# Reshaping a minibinder against VirK

The target was the VirK protein from Pseudomonadota.

Target sequence: MNKSRLLLLALSLPTMSWASDALPDLPAVTQSLLAGKSVSVVLDLGLCKPGSSDVEPTKTRGGLRIDAFRVTEDGTLAFADDHFSVNRDGKPINQFLRYRVHPDGTAEFSMTIFSVPDYRQIDKTLTYQCGIGKGLRFFAGG

Starting binder: GLTAAEREAFGQLARSASVRRQLRLLAAEDPESIDRFFRARAPNFFPDPPSPEMLERFRAWVRRRFGDDQ

Co-folded model of the target and the binder:
């Protein structure tokens, strides 16, 4: 009796119908982008694995609408974002955010900081291992 | 002129308003600054590192499209 009620409750609470229309996999994401639809991505680094032991875990969250993208020959989706900002020392910087999402649903996220306007790399690139449904969620819009 | 792949890639790069603002700043910079900007972004478009010829074409494209010397 109790197990059958729990099963029904799980089936009657579809997260996708209320929370939003998260795209389930890379083919759905690339199909939407190639059809000319707007696609947004939400990043949650707290659900990603740092790329090395000396990269501190973080709970940073972010989002972007994907403007420029490439689908490579192996089906990997590549896109980027960048932010002009000012670091703690008051110097202008470019935070370059790079995303690569593979057909198996795994993804790499990296952040590199460049000085402005000469675009020298200031520090090492920080890398995180993410995935669709694990740190990256994609949403089609109109 | 640009190759067909370069026209597509440079055009896609320039779809971003943030990138276009940076390209306007870069158009007045030394060639090495333009090259550093492009080398960071090229892996999203091309499987191999940029050749010297591609870098020269990118620099020329930036200066032509975003430069103030008009």
């Amino acid at each position: 009796m109790n197990k059958s009620r729990l099963l029904l409750l799980a089936l009657s609470l579809p997260t996708m119908s209320w929370a939003s229309d998260a795209l389930p996999d890379l083919p759905a994401v690339t199909q939407s982008l190639l059809a000319g639809k707007s696609v947004s991505v939400v990043l949650d680094l707290g659900l990603c694995k740092p790329g090395s032991s000396d990269v501190e875990p973080t709970k940073t969250r972010g989002g972007l609408r994907i403007d420029a993208f490439r689908v490579t020959e192996d089906g990997t989706l590549a896109f980027a974002d960048d932010h002009f900002s000012v670091n703690r020392d008051g110097k202008p910087i470019n935070q370059f955010l790079r995303y690569r999402v593979h057909p198996d649903g795994t993804a790499e996220f990296s952040m590199t900081i460049f000085s402005v306007p000469d675009y020298r790399q200031i520090d090492k690139t920080l890398t995180y291992q993410c995935g669709i449904g694990k740190g990256l969620r994609f949403f089609a819009g109109g | 002129g640009l190759t067909a792949a370069e026209r597509e890639a440079f055009g896609q790069l320039a779809r971003s308003a943030s990138v276009r603002r940076q390209l306007r700043l870069l158009a007045a910079e030394d060639p090495e600054s333009i090259d550093r900007f492009f080398r960071a972004r090229a892996p999203n478009f091309f499987p191999d590192p940029p050749s010297p010829e591609m870098l020269e074409r990118f620099r020329a494209w930036v200066r032509r499209r975003f430069g103030d010397d008009q």

Every structure and every effect on binding described here was computed, not measured in an experiment.

## Around target residues P117 to R120

Round 1 introduced L26F/R36I/P43I into the binder, for a large predicted loss. L26 and R36 had both rested against target Y119, and R36 had also hydrogen-bonded to the backbone of target D118, while P43 only grazed target R98. Isoleucine cannot supply a side-chain hydrogen bond, which may have mattered, but the variant could not be placed reliably and no single substitution could be blamed.

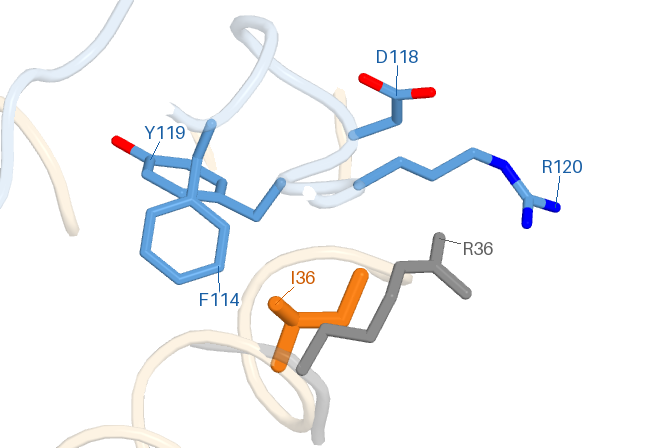
R36I, overlaid on the earlier pose, with the old side chain in gray, the new one in orange and target F114, D118, Y119 and R120 in blue. Dashes in these pictures mark polar contacts in a single prediction; the description keeps to bonds found in a majority of the models.

In round 2, S18T/E29I ranked lower than the starting design. Binder S18, in helix 2, had lightly touched target D82, and E29, in a loop, had lain against target P117. Both new side chains branch close to the backbone and may have fitted awkwardly, although the model was too uncertain to show it.

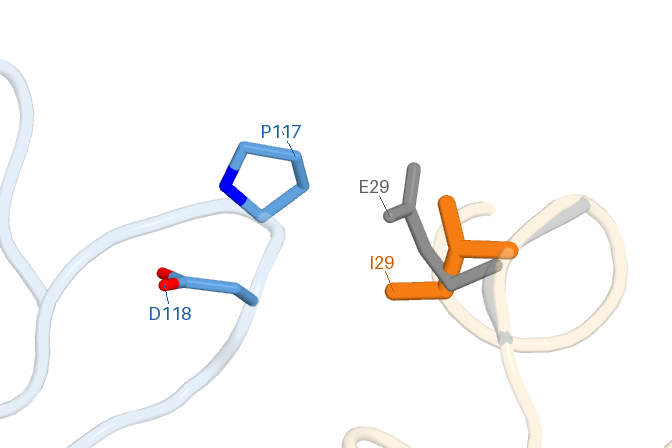
E29I beside target P117 and D118.

Round 3 tried E29W/P43A, which also ranked worse. It put a bulky ring at the loop position next to target P117 and removed a proline from helix 3. No dependable pose emerged, so the contacts left this result unexplained.

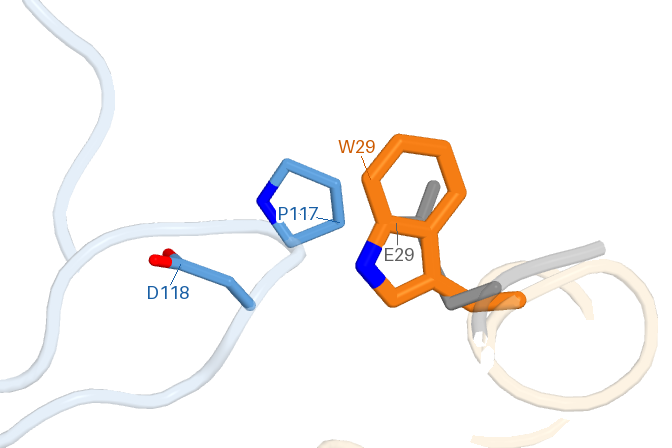
E29W with target P117 and D118.

With L26G/S33N/N44M in round 4, predicted affinity fell sharply. Glycine removed the side chain that had met target Y119, and it tends to loosen helices. Binder S33 had hydrogen-bonded to the backbone of target D118, whereas N44 had only brushed the strands around target A78 and F79. The new contacts were uncertain, and any of the three substitutions could have contributed.

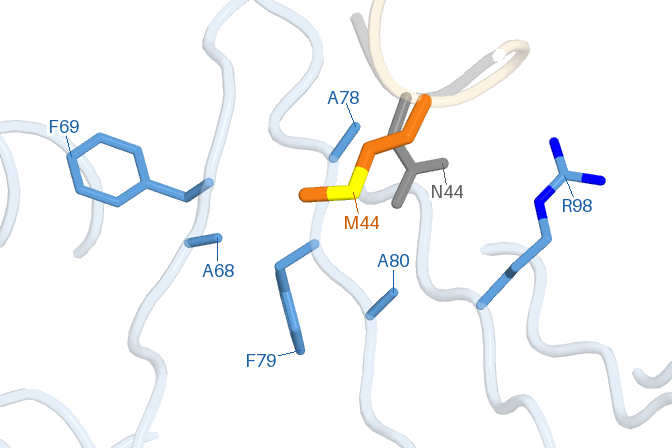
N44M among target A68, F69, A78, F79, A80 and R98.

## Helix 3 and the target's strands

Round 5 made a single substitution, A40D, which was expected to hurt binding. This alanine in helix 3 had sat against target F114. The variant had no trustworthy pose, but a plausible reading was that a charged carboxylate, which prefers water or a polar partner, was poorly suited to a spot beside a hydrophobic ring.

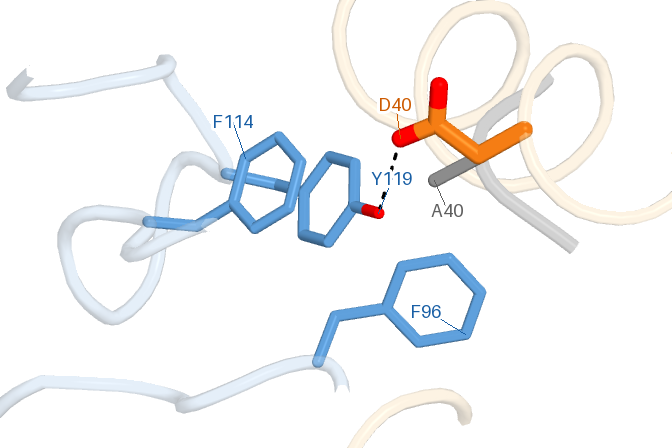
A40D near target F96, F114 and Y119.

F37R/R41Q, in round 6, ranked lower. Binder position 37 still touched target Y119, now with a flexible, charged chain in place of a ring. Binder Q41 stayed against target F96 but lacked the hydrogen bond that arginine had made to target N94. Either change could have been responsible: a contact can survive while its chemistry becomes less favorable.

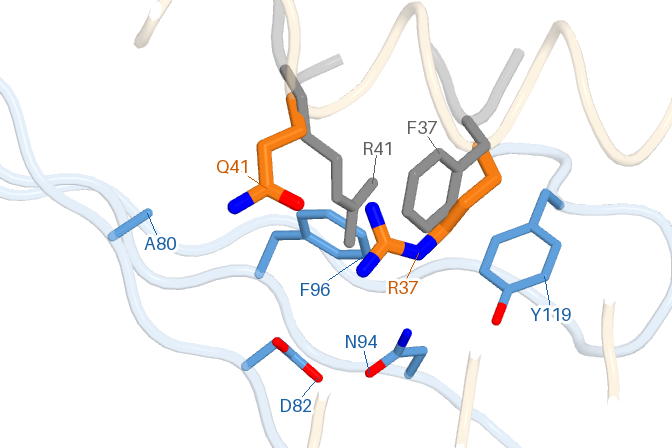
F37R and R41Q with target A80, D82, N94, F96 and Y119.

Round 7 combined L26M/R41P/P43V and ranked far worse. The original residues had met target Y119, N94 and F96, and, faintly, R98. Proline at binder position 41 removed a long hydrogen-bonding side chain and may also have distorted helix 3. That made it a reasonable suspect, though the variant's placement remained unresolved.

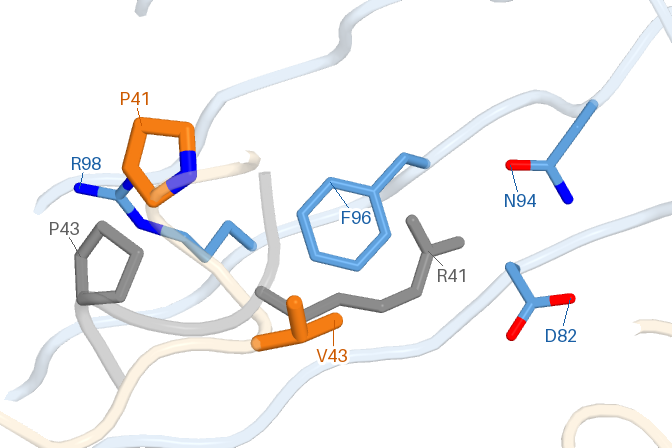
R41P and P43V, superimposed on the earlier pose, near target D82, N94, F96 and R98.

In round 8, E29D/R36K brought a large predicted loss, even though both charges were preserved. Aspartate shortened the side chain beside target P117. Lysine lacked the flat, hydrogen-bonding tip of binder R36, which had lain along target D118, Y119 and R120. The new geometry was uncertain, but the result suggested that charge alone was not enough at one or both positions.

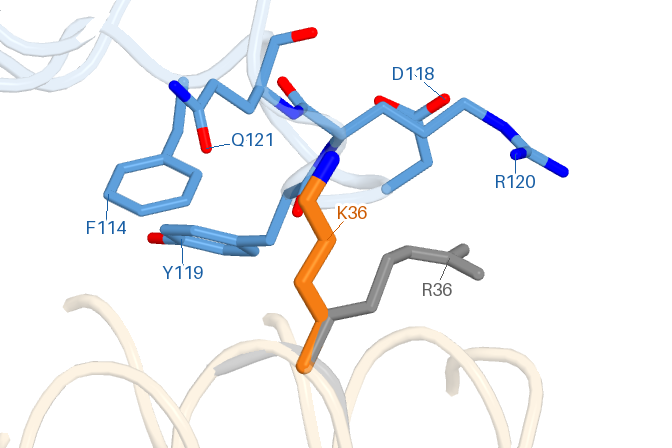
R36K, laid onto the earlier pose, with target F114, D118, Y119 and R120.

Round 9 tested N44L alone, and predicted affinity rose. Where asparagine had barely reached the surface, leucine settled against target A78 and F79, and its backbone hydrogen-bonded to target R70. A nonpolar side chain probably suited this hydrophobic patch better.

Helix 2 changed its contacts too: binder S18, R21 and Q22 all engaged target F84, while Q22 lost its hydrogen bond to target N94. The N44L variant replaced the starting binder as the best design so far.

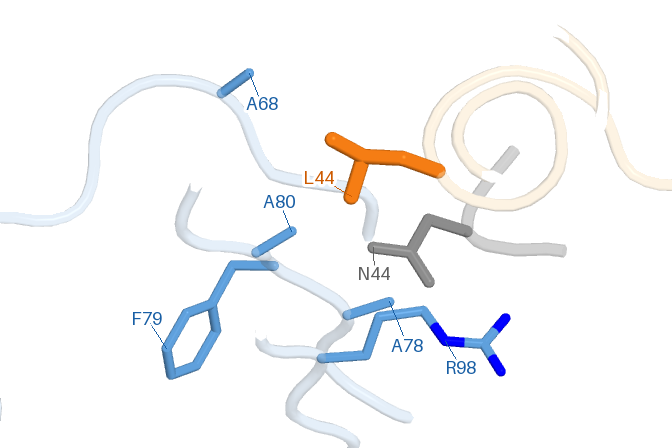
N44L with target A68, A78, F79, A80 and R98.

## The side chains surrounding target Y119

Round 10 added Q22V to that design, and the result ranked lower. In helix 2, the glutamine had hydrogen-bonded to target D82 and Y119 and touched target F84 and N94. Valine kept only the packing against N94 and Y119. Binder S18 also lost its bond to the backbone of target F84, and L26 parted from target Y119. New contacts from binder R41 and L44 apparently did not compensate in this setting.

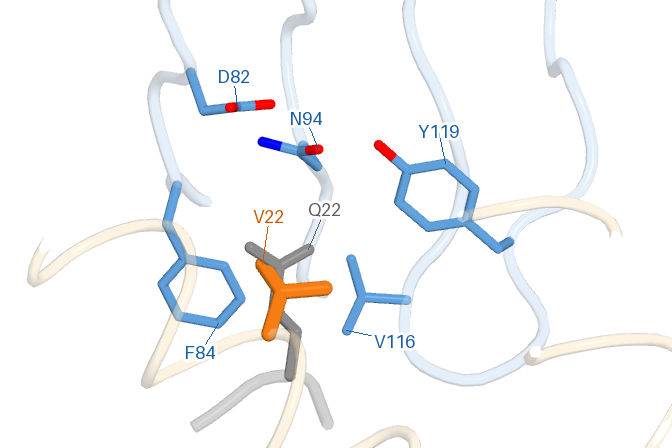
Q22V surrounded by target D82, F84, N94, V116 and Y119.

L26F/E29I/F46Y, in round 11, was expected to hurt binding severely. Binder L26 had met target Y119, E29 had met target P117, and F46 had just skimmed target R70. Both L26F and E29I had appeared in earlier losses, but never alone, and without a credible pose their effects could not be separated.

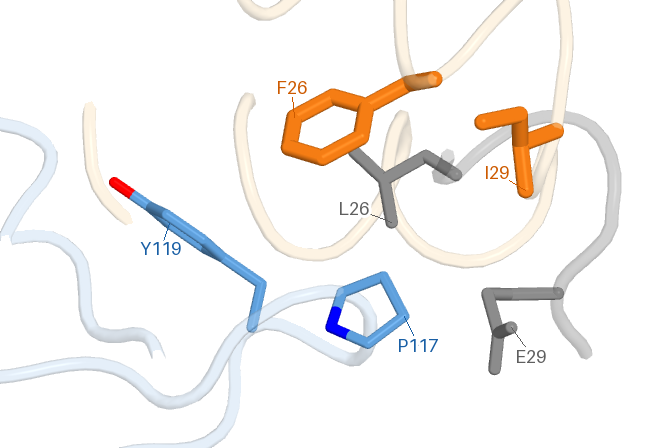
L26F and E29I beside target P117 and Y119.

Round 12 brought V19K/L26N/R36Y, which ranked far below the best design so far. Two nonpolar residues of helix 2, facing target D82 and Y119, became charged or polar, and the arginine bonded to the backbone of target D118 became aromatic. Lysine might in principle have paired with target D82, but the model gave no reliable evidence that it did.

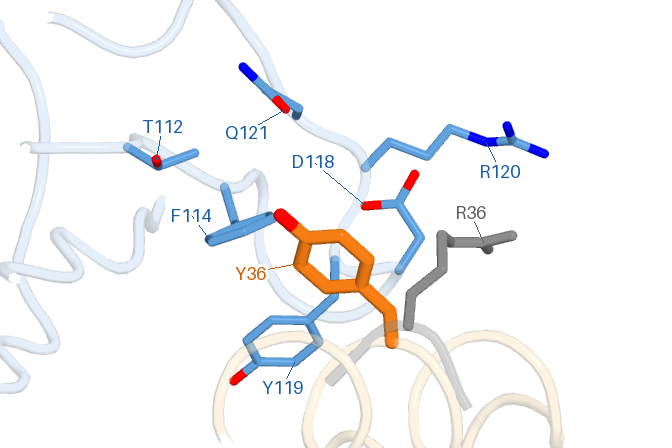
R36Y, overlaid on the earlier pose, near target F114, D118, Y119 and R120.

In round 13, F37I alone caused a steep fall in predicted affinity. The binder's phenylalanine had leaned on target Y119, and with isoleucine the complex could no longer be modelled with confidence. Because both side chains are hydrophobic, the ring's size and flat shape probably mattered, either for meeting the tyrosine or for supporting the binder's own fold.

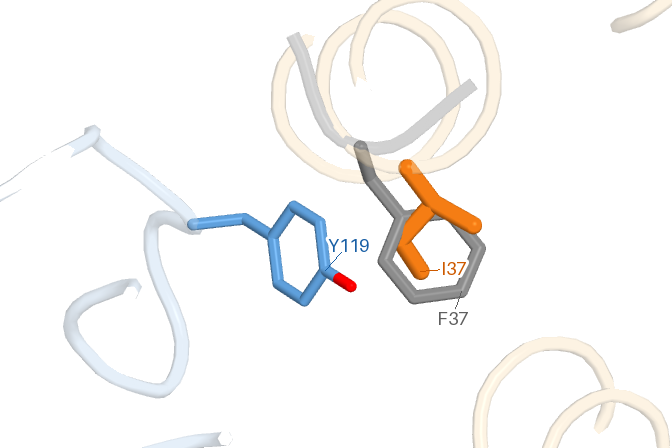
F37I next to target Y119.

## The end of helix 3, near target R70 and R98

Round 14 introduced E29A/P43D/F45Y and gave a predicted gain. Binder D43 kept the backbone hydrogen bond to target R70 and added a salt bridge with target R98. Binder Y45 lay against target A68, as phenylalanine had, while A29 scarcely reached target P117.

Elsewhere, binder S18 and A40 gained hydrogen bonds to target D82 and R98, respectively, and S33 lost its bond to target D118. The new charge pair was an appealing explanation, but it was never tested alone. All three substitutions were carried forward with N44L.

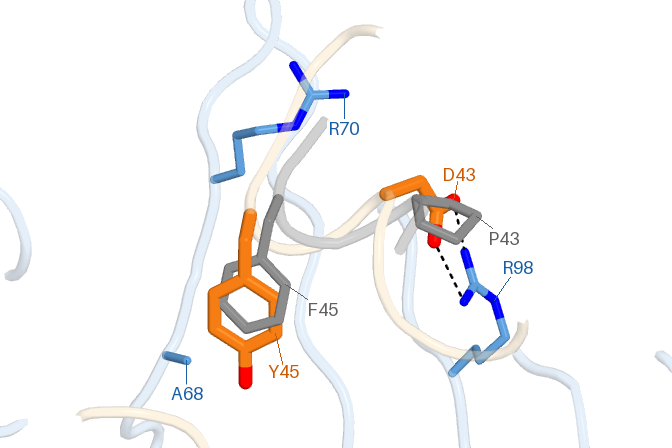
P43D and F45Y with target A68, R70 and R98.

## The surface around target D82 and F84

In round 15, Q22V/R65Q ranked higher than the best design so far. Valine again gave up glutamine's hydrogen bonds, but this time it nestled against target F84 and V116 as well as N94 and Y119. Binder S18 traded a hydrogen bond to target D82 for packing along D82, H83 and F84. Binder L26 lost contact with target Y119, and R41 lost its bond to target N94.

Fuller packing in the altered background may explain why Q22V fared differently than in round 10. Binder position 65, in helix 4, had no lasting target contact before or after, yet an indirect contribution could not be excluded. Both substitutions were kept.

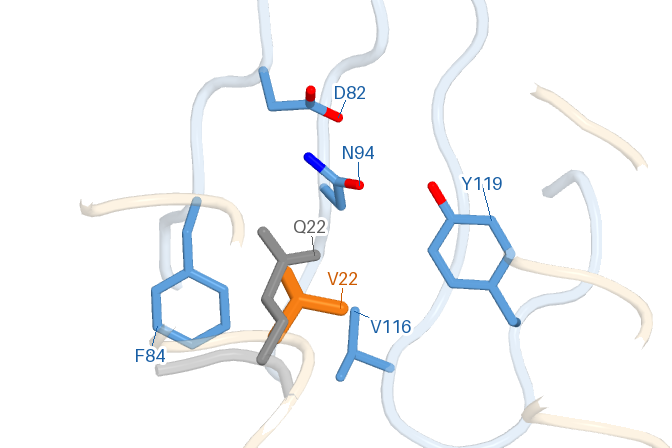
Q22V among target D82, F84, N94, V116 and Y119.

Round 16 tested R41K, a predicted loss. Lysine preserved the salt bridge with target D82 and the contact with target F96, but not the hydrogen bond to target Y119. Binder L26 and S33 also lost contacts with target P117, and A40 lost its bond to target R98. Arginine's branched tip probably linked several partners in a way lysine could not, and R41 stayed.

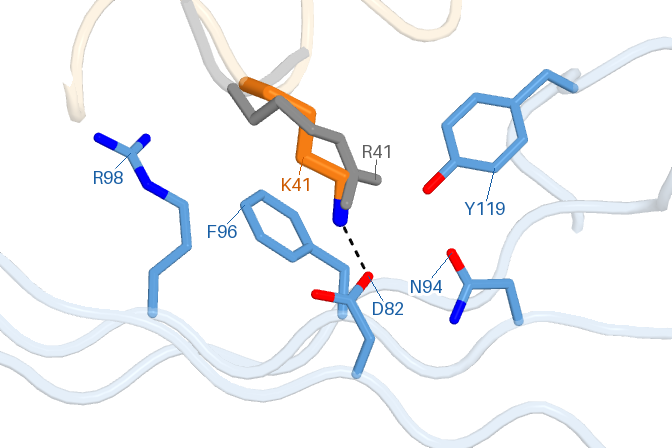
R41K with target D82, N94, F96, R98 and Y119.

## The whole interface

The best design overall came from round 15. It carried Q22V/E29A/P43D/N44L/F45Y/R65Q, ranked far better than the start and had a confidently predicted interface.

Final binder: GLTAAEREAFGQLARSASVRRVLRLLAAADPESIDRFFRARADLYFPDPPSPEMLERFRAWVRRQFGDDQ

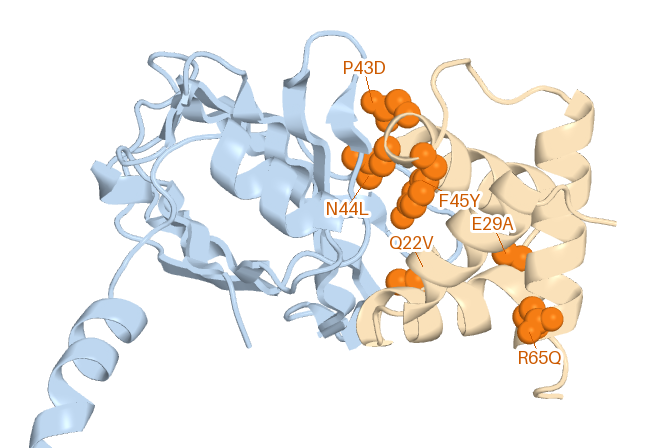
The whole final complex, with the target in pale blue, the binder in pale orange and the side chains that differ from the start as orange spheres.

So what did VirK want from a binder? Along helix 3, the predictions favored an aromatic F37 against target Y119, a small, uncharged A40, an R41 joining target D82, F96 and Y119, and a hydrophobic L44 on target A78 and F79. Each preference was backed by a single substitution. Support was less direct for an acidic D43 facing target R98, an aromatic Y45 on target A68, and keeping L26, S33 and R36 along the target loop from P117 to R120, since those positions changed only in combinations.

On helix 2, the favored model had S18 bonded to the target backbone, with R21, V22 and L25 gathered around target F84, although valine at 22 ranked higher only alongside other changes. The predictions argued against aspartate at 40, isoleucine at 37 and lysine at 41, and against every combination that disturbed L26 or R36. They favored filling the nonpolar patch at binder position 44 while preserving the shapes of F37 and R41, where matching hydrophobicity or charge was not enough.